Mutating a minibinder against an RNA polymerase sigma factor

The target was an RNA polymerase sigma factor from Paenibacillus, or possibly one domain of it, and the binder was a helical protein of 88 residues. All structures and outcomes here came from computed predictions rather than measurements.

Target sequence: MEQWFYFIRSPLDDLDETIQELVYRSFYQFVYRDINFMVRDHALTEDIIQDAFMKAITKGPKMQTDTNIPAWIKLITRNTALDYLRKLKRDRQIFAEPFVNISDMALDEVSVASMVESKERDEMLHQAIDELKSEYRTILLLFYMEGKSYREICRELNMTESVLTQRLARARKKLLQHFLRKWTDDNE

Starting design: GKSVKEQLEEVLERAQKAAAEAGKNGEEIPDAEWELIILVLFMLDREPSEELAQKFKEALEKLEKGEFTQEDAEKLEEDAMKELRKSS

In silico complex, binder last:
């Protein structure tokens, strides 16, 4: 297991340039999937990661000795992503495109289709997630991918449990409406 | 036997069929059933334990009998989230 987390505690200027590159690349790989899941935009994801990395290296030498560094890094990058999403929500997202339907009817409808369907299902799930508002994607990430409790999500998103409960229920329904539409169309 | 993933795929397919039939009949799908489908979808990407897969199968059996409650969904959600935290 790479131990690059420990270099975050060192002032970056004290590190050899080769180690600086390793730390950035490792940071990038560590957070990329989570952030891209939230924003579904590669260029924006890269901007967020770069900004979050600068925050992490600035604050890293000051962190407490017992800090869980991986969790701290995830928190910084997620908060940076949320700041970008709040700005985009204010500016209104005009260029959101429907995802491409990647399911072509090529297999029979029975047990063989079930095996191939697991790959197509995963692709349809990602497509359905792409059709969601970024707020819903963020809530789904925190709950289903990160496994956070309602209380933790409420703190992170600055909302009450009552509001979170309603928004999570709405996020589930929206996700399933998009997913079930695609599933029924492909299995027709 | 079937792998854990294959077992969950069967749960998903049967739950989706029940939901689609309810939608065609104009019936509102209970929130608990939405939650079950969503949990399975996310757990398929995470390769859950055999124990959790068995709980999903039991939940599906209750759903098909009309016996799946919101309390059942909450317990299953809690168990699934425990596994997600262990793997994080």

The binder's second helix formed the middle of the modelled interface. Its Trp34, Ile37, Ile38, Leu39, Leu41 and Phe42 covered a largely nonpolar target surface that included Tyr144, Leu175, Leu176 and Phe179. The first helix lay against target Arg121, Leu180 and Trp183, and the fourth against target Phe143, Tyr144 and Gly147. Salt bridges joined binder Glu9 to target Arg121, binder Asp31 to target Lys173, and binder Glu35 and Glu77 to target Arg172.

Each step mutated the parent sequence, meaning the best binder so far, and was judged against it.

Step 1. Glutamate in place of Lys86 was predicted to leave binding about the same. Neither side chain made a lasting target contact from this fourth-helix position, which probably explains why reversing the charge mattered so little. The parent sequence kept lysine.

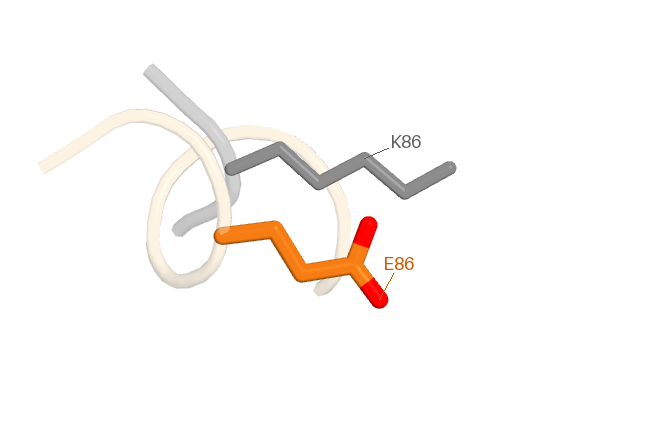
Glutamate (orange) in place of Lys86 (gray), with no target residue, blue in these close-ups, near enough to be drawn. These views use one predicted model apiece and draw its polar contacts as dashes; the text counts only contacts that most of the models share.

Step 2. Isoleucine in place of Leu84 was predicted to improve binding, and was carried forward. On the fourth helix, leucine had rested on target Tyr144, whereas isoleucine met target Glu146 and Gly147. Binder Phe42 also gained contact with target Ile129. Isoleucine branches closer to the backbone, a shape that may have better suited the start of this target loop.

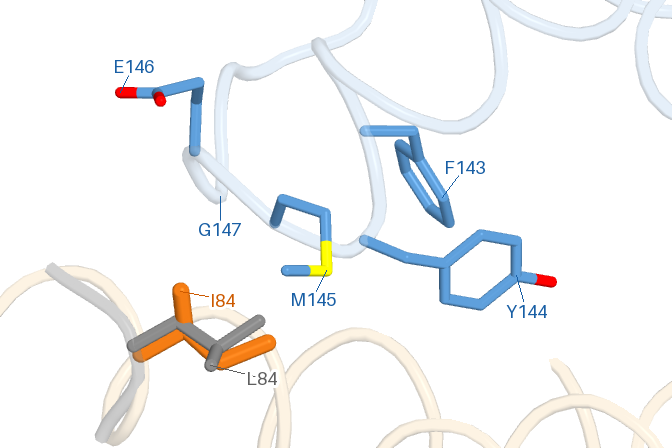
Isoleucine in place of Leu84, with target residues Phe143 through Gly147.

Step 3. Tryptophan in place of Met81 was expected to hurt binding severely. The flexible methionine, also on the fourth helix, had fitted against target Phe143, Tyr144 and Gly147. The variant could not be placed reliably on the target, so crowding by the rigid rings was only a possible cause. Methionine stayed.

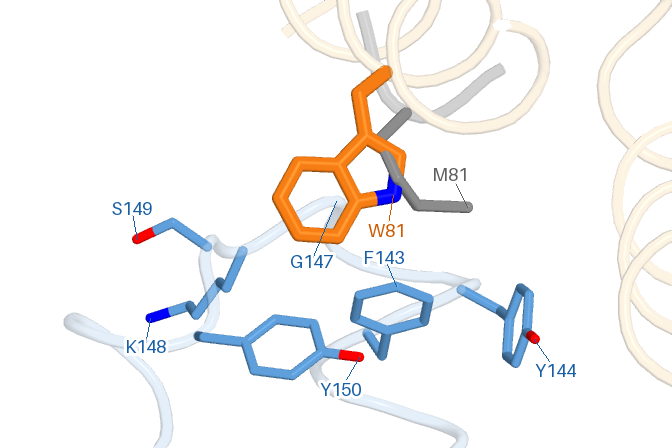
Tryptophan in place of Met81, with target Phe143, Tyr144, Gly147 and Tyr150.

Step 4. With valine in place of Ile38 and asparagine in place of Ser88, the binder was predicted to bind more tightly. Valine kept the second helix's contacts with target Tyr144, Arg172 and Leu176 but gave up Leu175. At the binder's tail, serine had only grazed target Glu146, while asparagine hydrogen-bonded to the backbone of target Met145 and Glu146. Binder Ile84 lost touch with target Gly147. Both mutations entered the parent sequence, though neither could be credited alone.

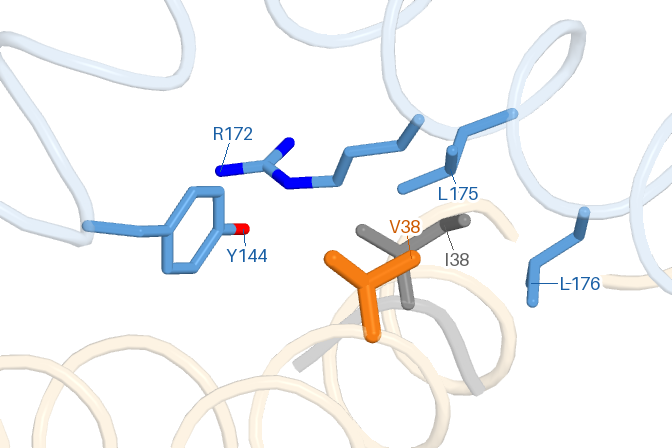
Valine in place of Ile38, with target Tyr144, Arg172, Leu175 and Leu176.

Step 5. Isoleucine in place of Trp34 was predicted to strengthen binding greatly, and was kept. Tryptophan had lain against target Lys173 and Leu176 from the second helix, and isoleucine added Arg172 to these. Arginine and lysine carry their charges on nonpolar stems, against which a compact hydrocarbon may have nestled better than a broad ring.

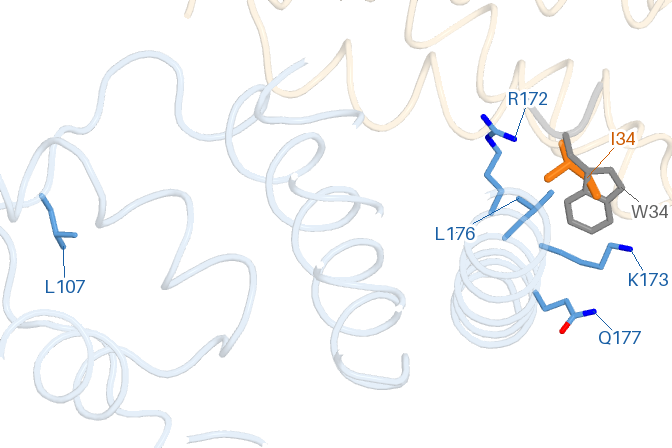
Isoleucine in place of Trp34, with target Arg172, Lys173 and Leu176.

Step 6. Phenylalanine in place of Val38 was predicted to weaken binding sharply. Valine had sat against target Tyr144 and Arg172. The ring kept Arg172 and reached target Leu175 and Leu176, but left Tyr144, and binder Phe42 lost Leu175. Its bulk probably disturbed the central packing, outweighing a new salt bridge from binder Glu28 to target Lys173. Valine remained.

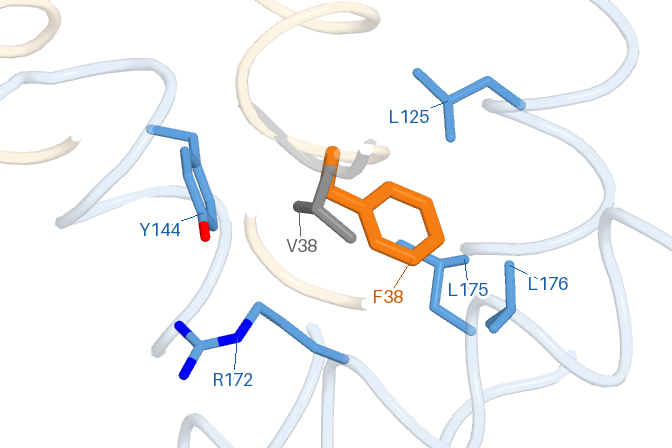
Phenylalanine in place of Val38, with target Tyr144, Arg172, Leu175 and Leu176.

Step 7. Tryptophan in place of Glu35, together with aspartate in place of Val38, was predicted to impair binding severely, and both were dropped. No dependable model of the complex emerged. The pair removed a salt bridge to target Arg172 and put a charge where valine had met target Tyr144, and either change could have been costly.

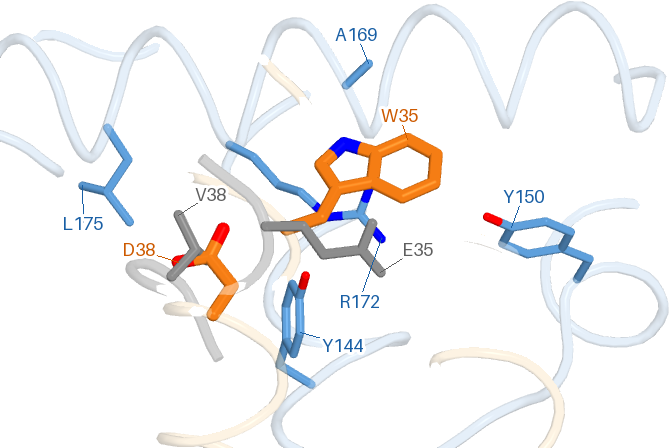
Tryptophan in place of Glu35 and aspartate in place of Val38, with target Tyr144, Tyr150 and Arg172.

Step 8. Tyrosine in place of Arg85 was expected to hurt binding. Near the end of the fourth helix, arginine had touched target Gly147 and hydrogen-bonded to its backbone. Tyrosine spread across target Tyr144 through Gly147 and bonded to the backbone of Tyr144 and Met145 instead. Binder Glu77 gained a hydrogen bond to target Tyr144, but binder Asn88 lost its bond to target Glu146. The displaced bonds may have been worth more than the new ones, and arginine stayed.

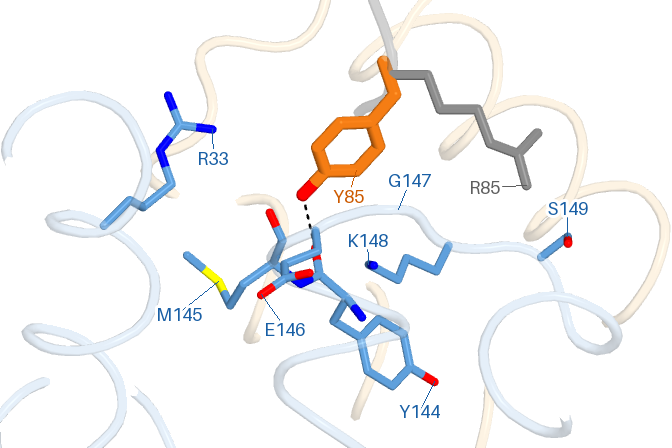
Tyrosine in place of Arg85, with target Arg33 and Tyr144 through Ser149.

Step 9. Tryptophan in place of Gln16 made no clear difference to predicted binding, and was not kept. Glutamine, on the first helix, had touched target Leu180. The binder shifted, and tryptophan also reached target Met105, Leu107, Val112, Met115 and Phe179. The contacts did not explain why this broader packing brought no gain.

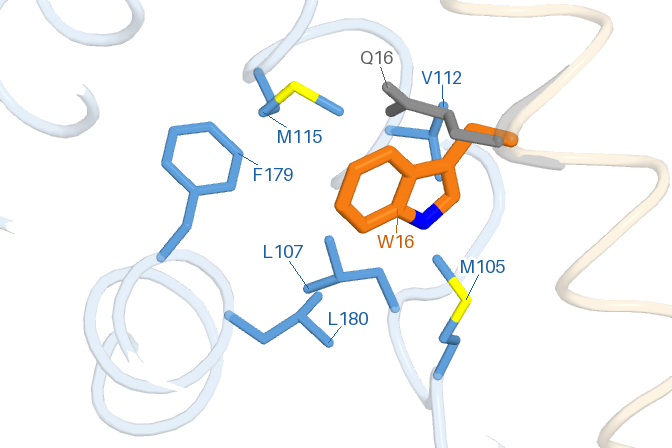
Tryptophan in place of Gln16, the old binder overlaid on the new pose, with target Val112, Met115, Phe179 and Leu180.

Step 10. With tryptophan in place of Met81, the binder was predicted to bind far more weakly, as in step 3. This time it could be placed. Tryptophan kept target Phe143, hydrogen-bonding to its backbone, but exchanged target Tyr144 for Gly147, which binder Arg85 no longer rested on. The rings again seemed too bulky, and methionine was retained.

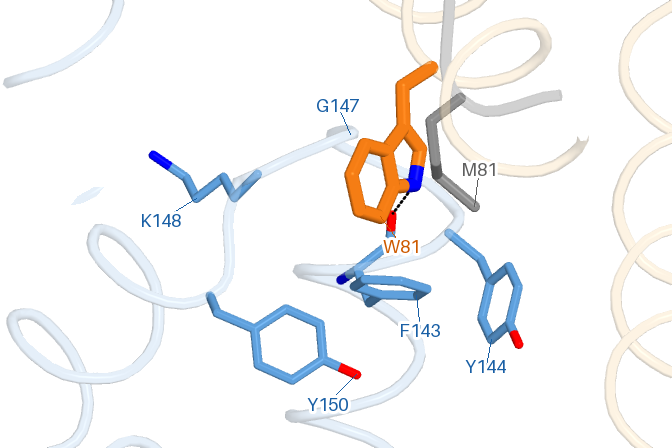
Tryptophan in place of Met81, with target Phe143, Tyr144, Gly147 and Lys148.

Step 11. Leucine in place of Ile34 was predicted to impair binding. Like the original tryptophan, leucine touched target Lys173 and Leu176 but missed Arg172. Although binder Val38 regained target Leu176, the pattern suggested that isoleucine's fit against Arg172 mattered more. Isoleucine stayed.

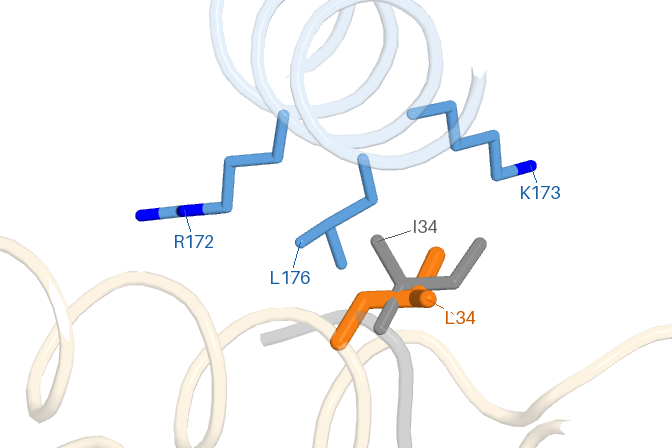
Leucine in place of Ile34, with target Arg172, Lys173 and Leu176.

Step 12. Asparagine in place of Val38 was expected to hurt binding greatly, and was discarded. It preserved valine's contacts with target Tyr144 and Arg172 and added a hydrogen bond to the latter's backbone. Burying an amide strips away its water, a cost that this bond probably failed to repay.

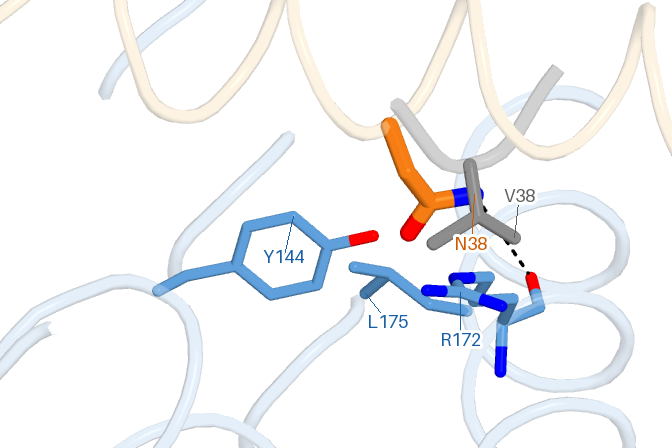
Asparagine in place of Val38, with target Tyr144, Arg172 and Leu175.

Step 13. Leucine in place of Gln16 left predicted binding essentially unchanged. It traded target Leu180 for Val112 and Met115. As with tryptophan, reaching this nonpolar patch seemed to offer no net benefit, and glutamine remained.

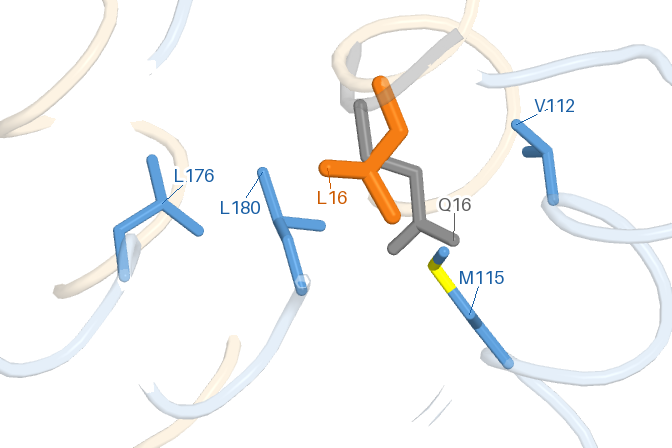
Leucine in place of Gln16, the old binder overlaid on the new pose, with target Val112, Met115 and Leu180.

Step 14. Proline in place of Gln16 and valine in place of Met81 were together expected neither to help nor to hurt. In a shifted pose, position 16 moved from target Leu180 to Val110 and Ser111, while position 81 kept target Phe143 and swapped Tyr144 for Gly147. Proline usually strains a helix, but the separate effects were unknown. Neither mutation was kept.

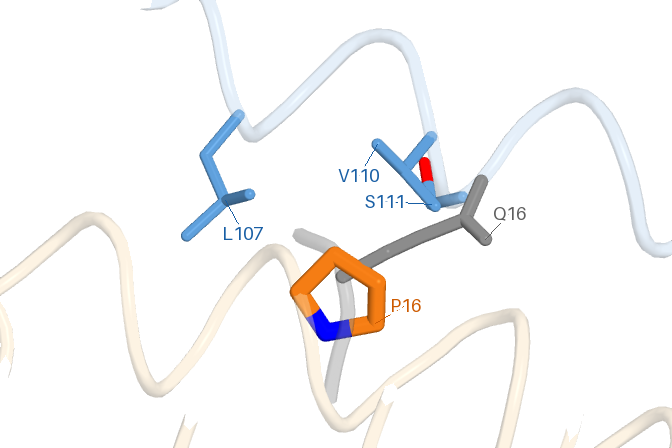
Proline in place of Gln16, the old binder overlaid on the new pose, with target Leu107, Val110 and Ser111.

Step 15. With lysine in place of Leu12, the binder was predicted to bind about as well as before. This first-helix position exchanged packing against target Arg121 for a salt bridge to target Asp122, while binder Leu41 lost target Phe179 and other contacts rearranged. Gains and losses may have cancelled, and leucine stayed.

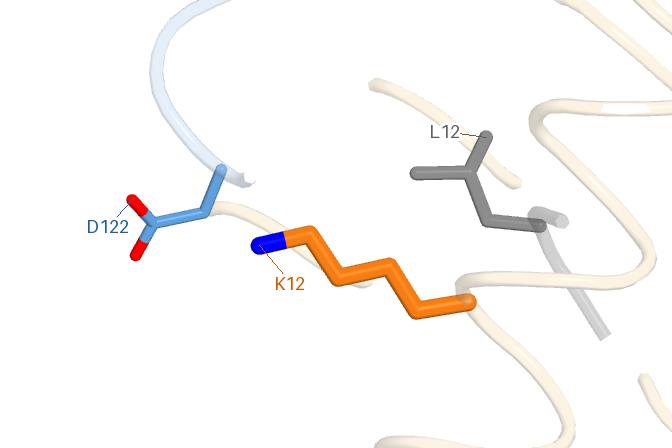
Lysine in place of Leu12, the old binder overlaid on the new pose, with target Asp122.

Step 16. Proline in place of Glu35 was predicted to weaken binding greatly, and was dropped. Proline still touched target Arg172 but could not form glutamate's salt bridge. Lacking a backbone amide hydrogen, it may also have distorted the second helix.

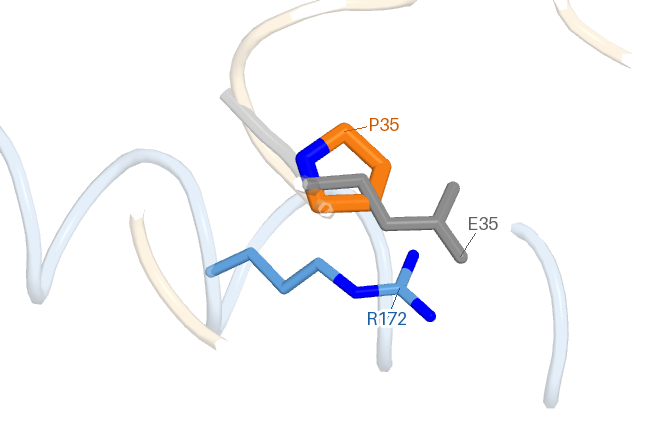
Proline in place of Glu35, with target Arg172.

Step 17. Glycine in place of Glu47 was expected to help binding, and joined the parent sequence. Neither residue held a steady target contact from this loop. Elsewhere, binder Glu13 and Lys17 gained target Trp183, and binder Gln16 gained target Phe179. A more flexible loop may have let the helices settle differently, though the contacts gave no direct explanation.

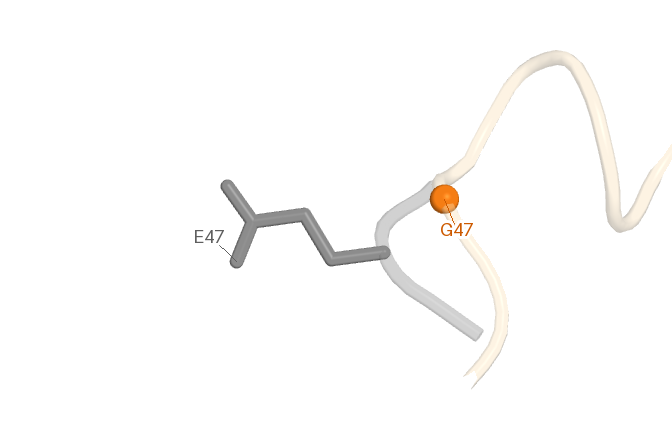
Glycine in place of Glu47, the old binder overlaid on the new pose, with no target residue near enough to be drawn.

Step 18. Methionine in place of Ala20 was predicted to impair binding severely. Alanine, on the first helix, had only brushed target Leu180 and Thr184. Methionine reached target Trp183, but the contacts gained in step 17 disappeared, suggesting that the longer side chain wedged the helix away. Alanine stayed.

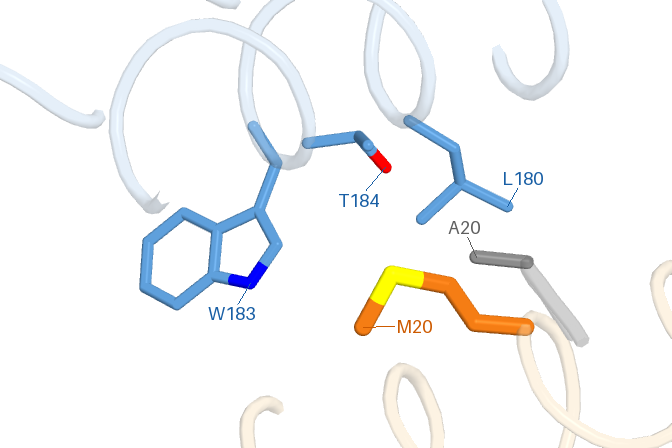
Methionine in place of Ala20, with target Leu180, Trp183 and Thr184.

The best design came from step 17 and carried Ile34, Val38, Gly47, Ile84 and Asn88. It was predicted to bind far more tightly than the starting design, with a confidently modelled interface.

Final design: GKSVKEQLEEVLERAQKAAAEAGKNGEEIPDAEIELIVLVLFMLDRGPSEELAQKFKEALEKLEKGEFTQEDAEKLEEDAMKEIRKSN

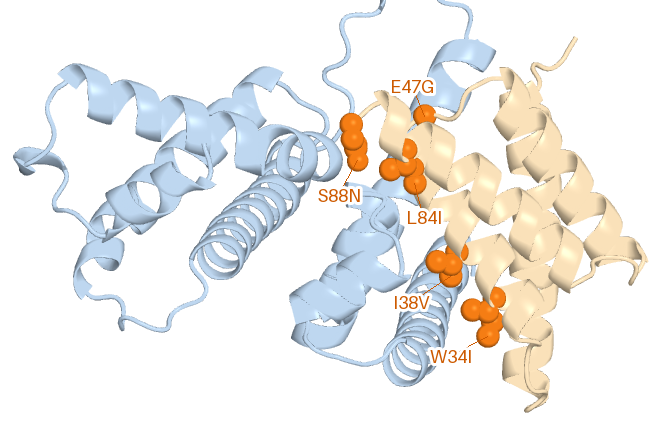
The final complex, with the target pale blue, the binder pale orange and side chains that differ from the start as orange spheres.

The predictions favored a nonpolar second helix over target Tyr144, Leu175, Leu176 and the stem of Arg172. Compact, branched side chains did best at binder positions 34 and 38, namely isoleucine and valine, supported by the unvaried Ile37, Leu39, Leu41 and Phe42. Acidic binder Glu35 and Glu77 paired with target Arg172, and binder Glu9 with target Arg121. Along target Phe143 through Gly147, the favored binder offered Met81 and Ile84 for packing, and Arg85 and Asn88 for hydrogen bonds to the backbone. It also kept small residues at positions 20 and 47.

The predictions disfavored an aromatic or polar side chain at binder position 38, tryptophan or leucine at 34, proline at 35, tryptophan at 81, tyrosine at 85 and methionine at 20. They were largely indifferent to the mutations tried at 12, 16 and 86, and overall they seemed to reward a close fit more than added contact.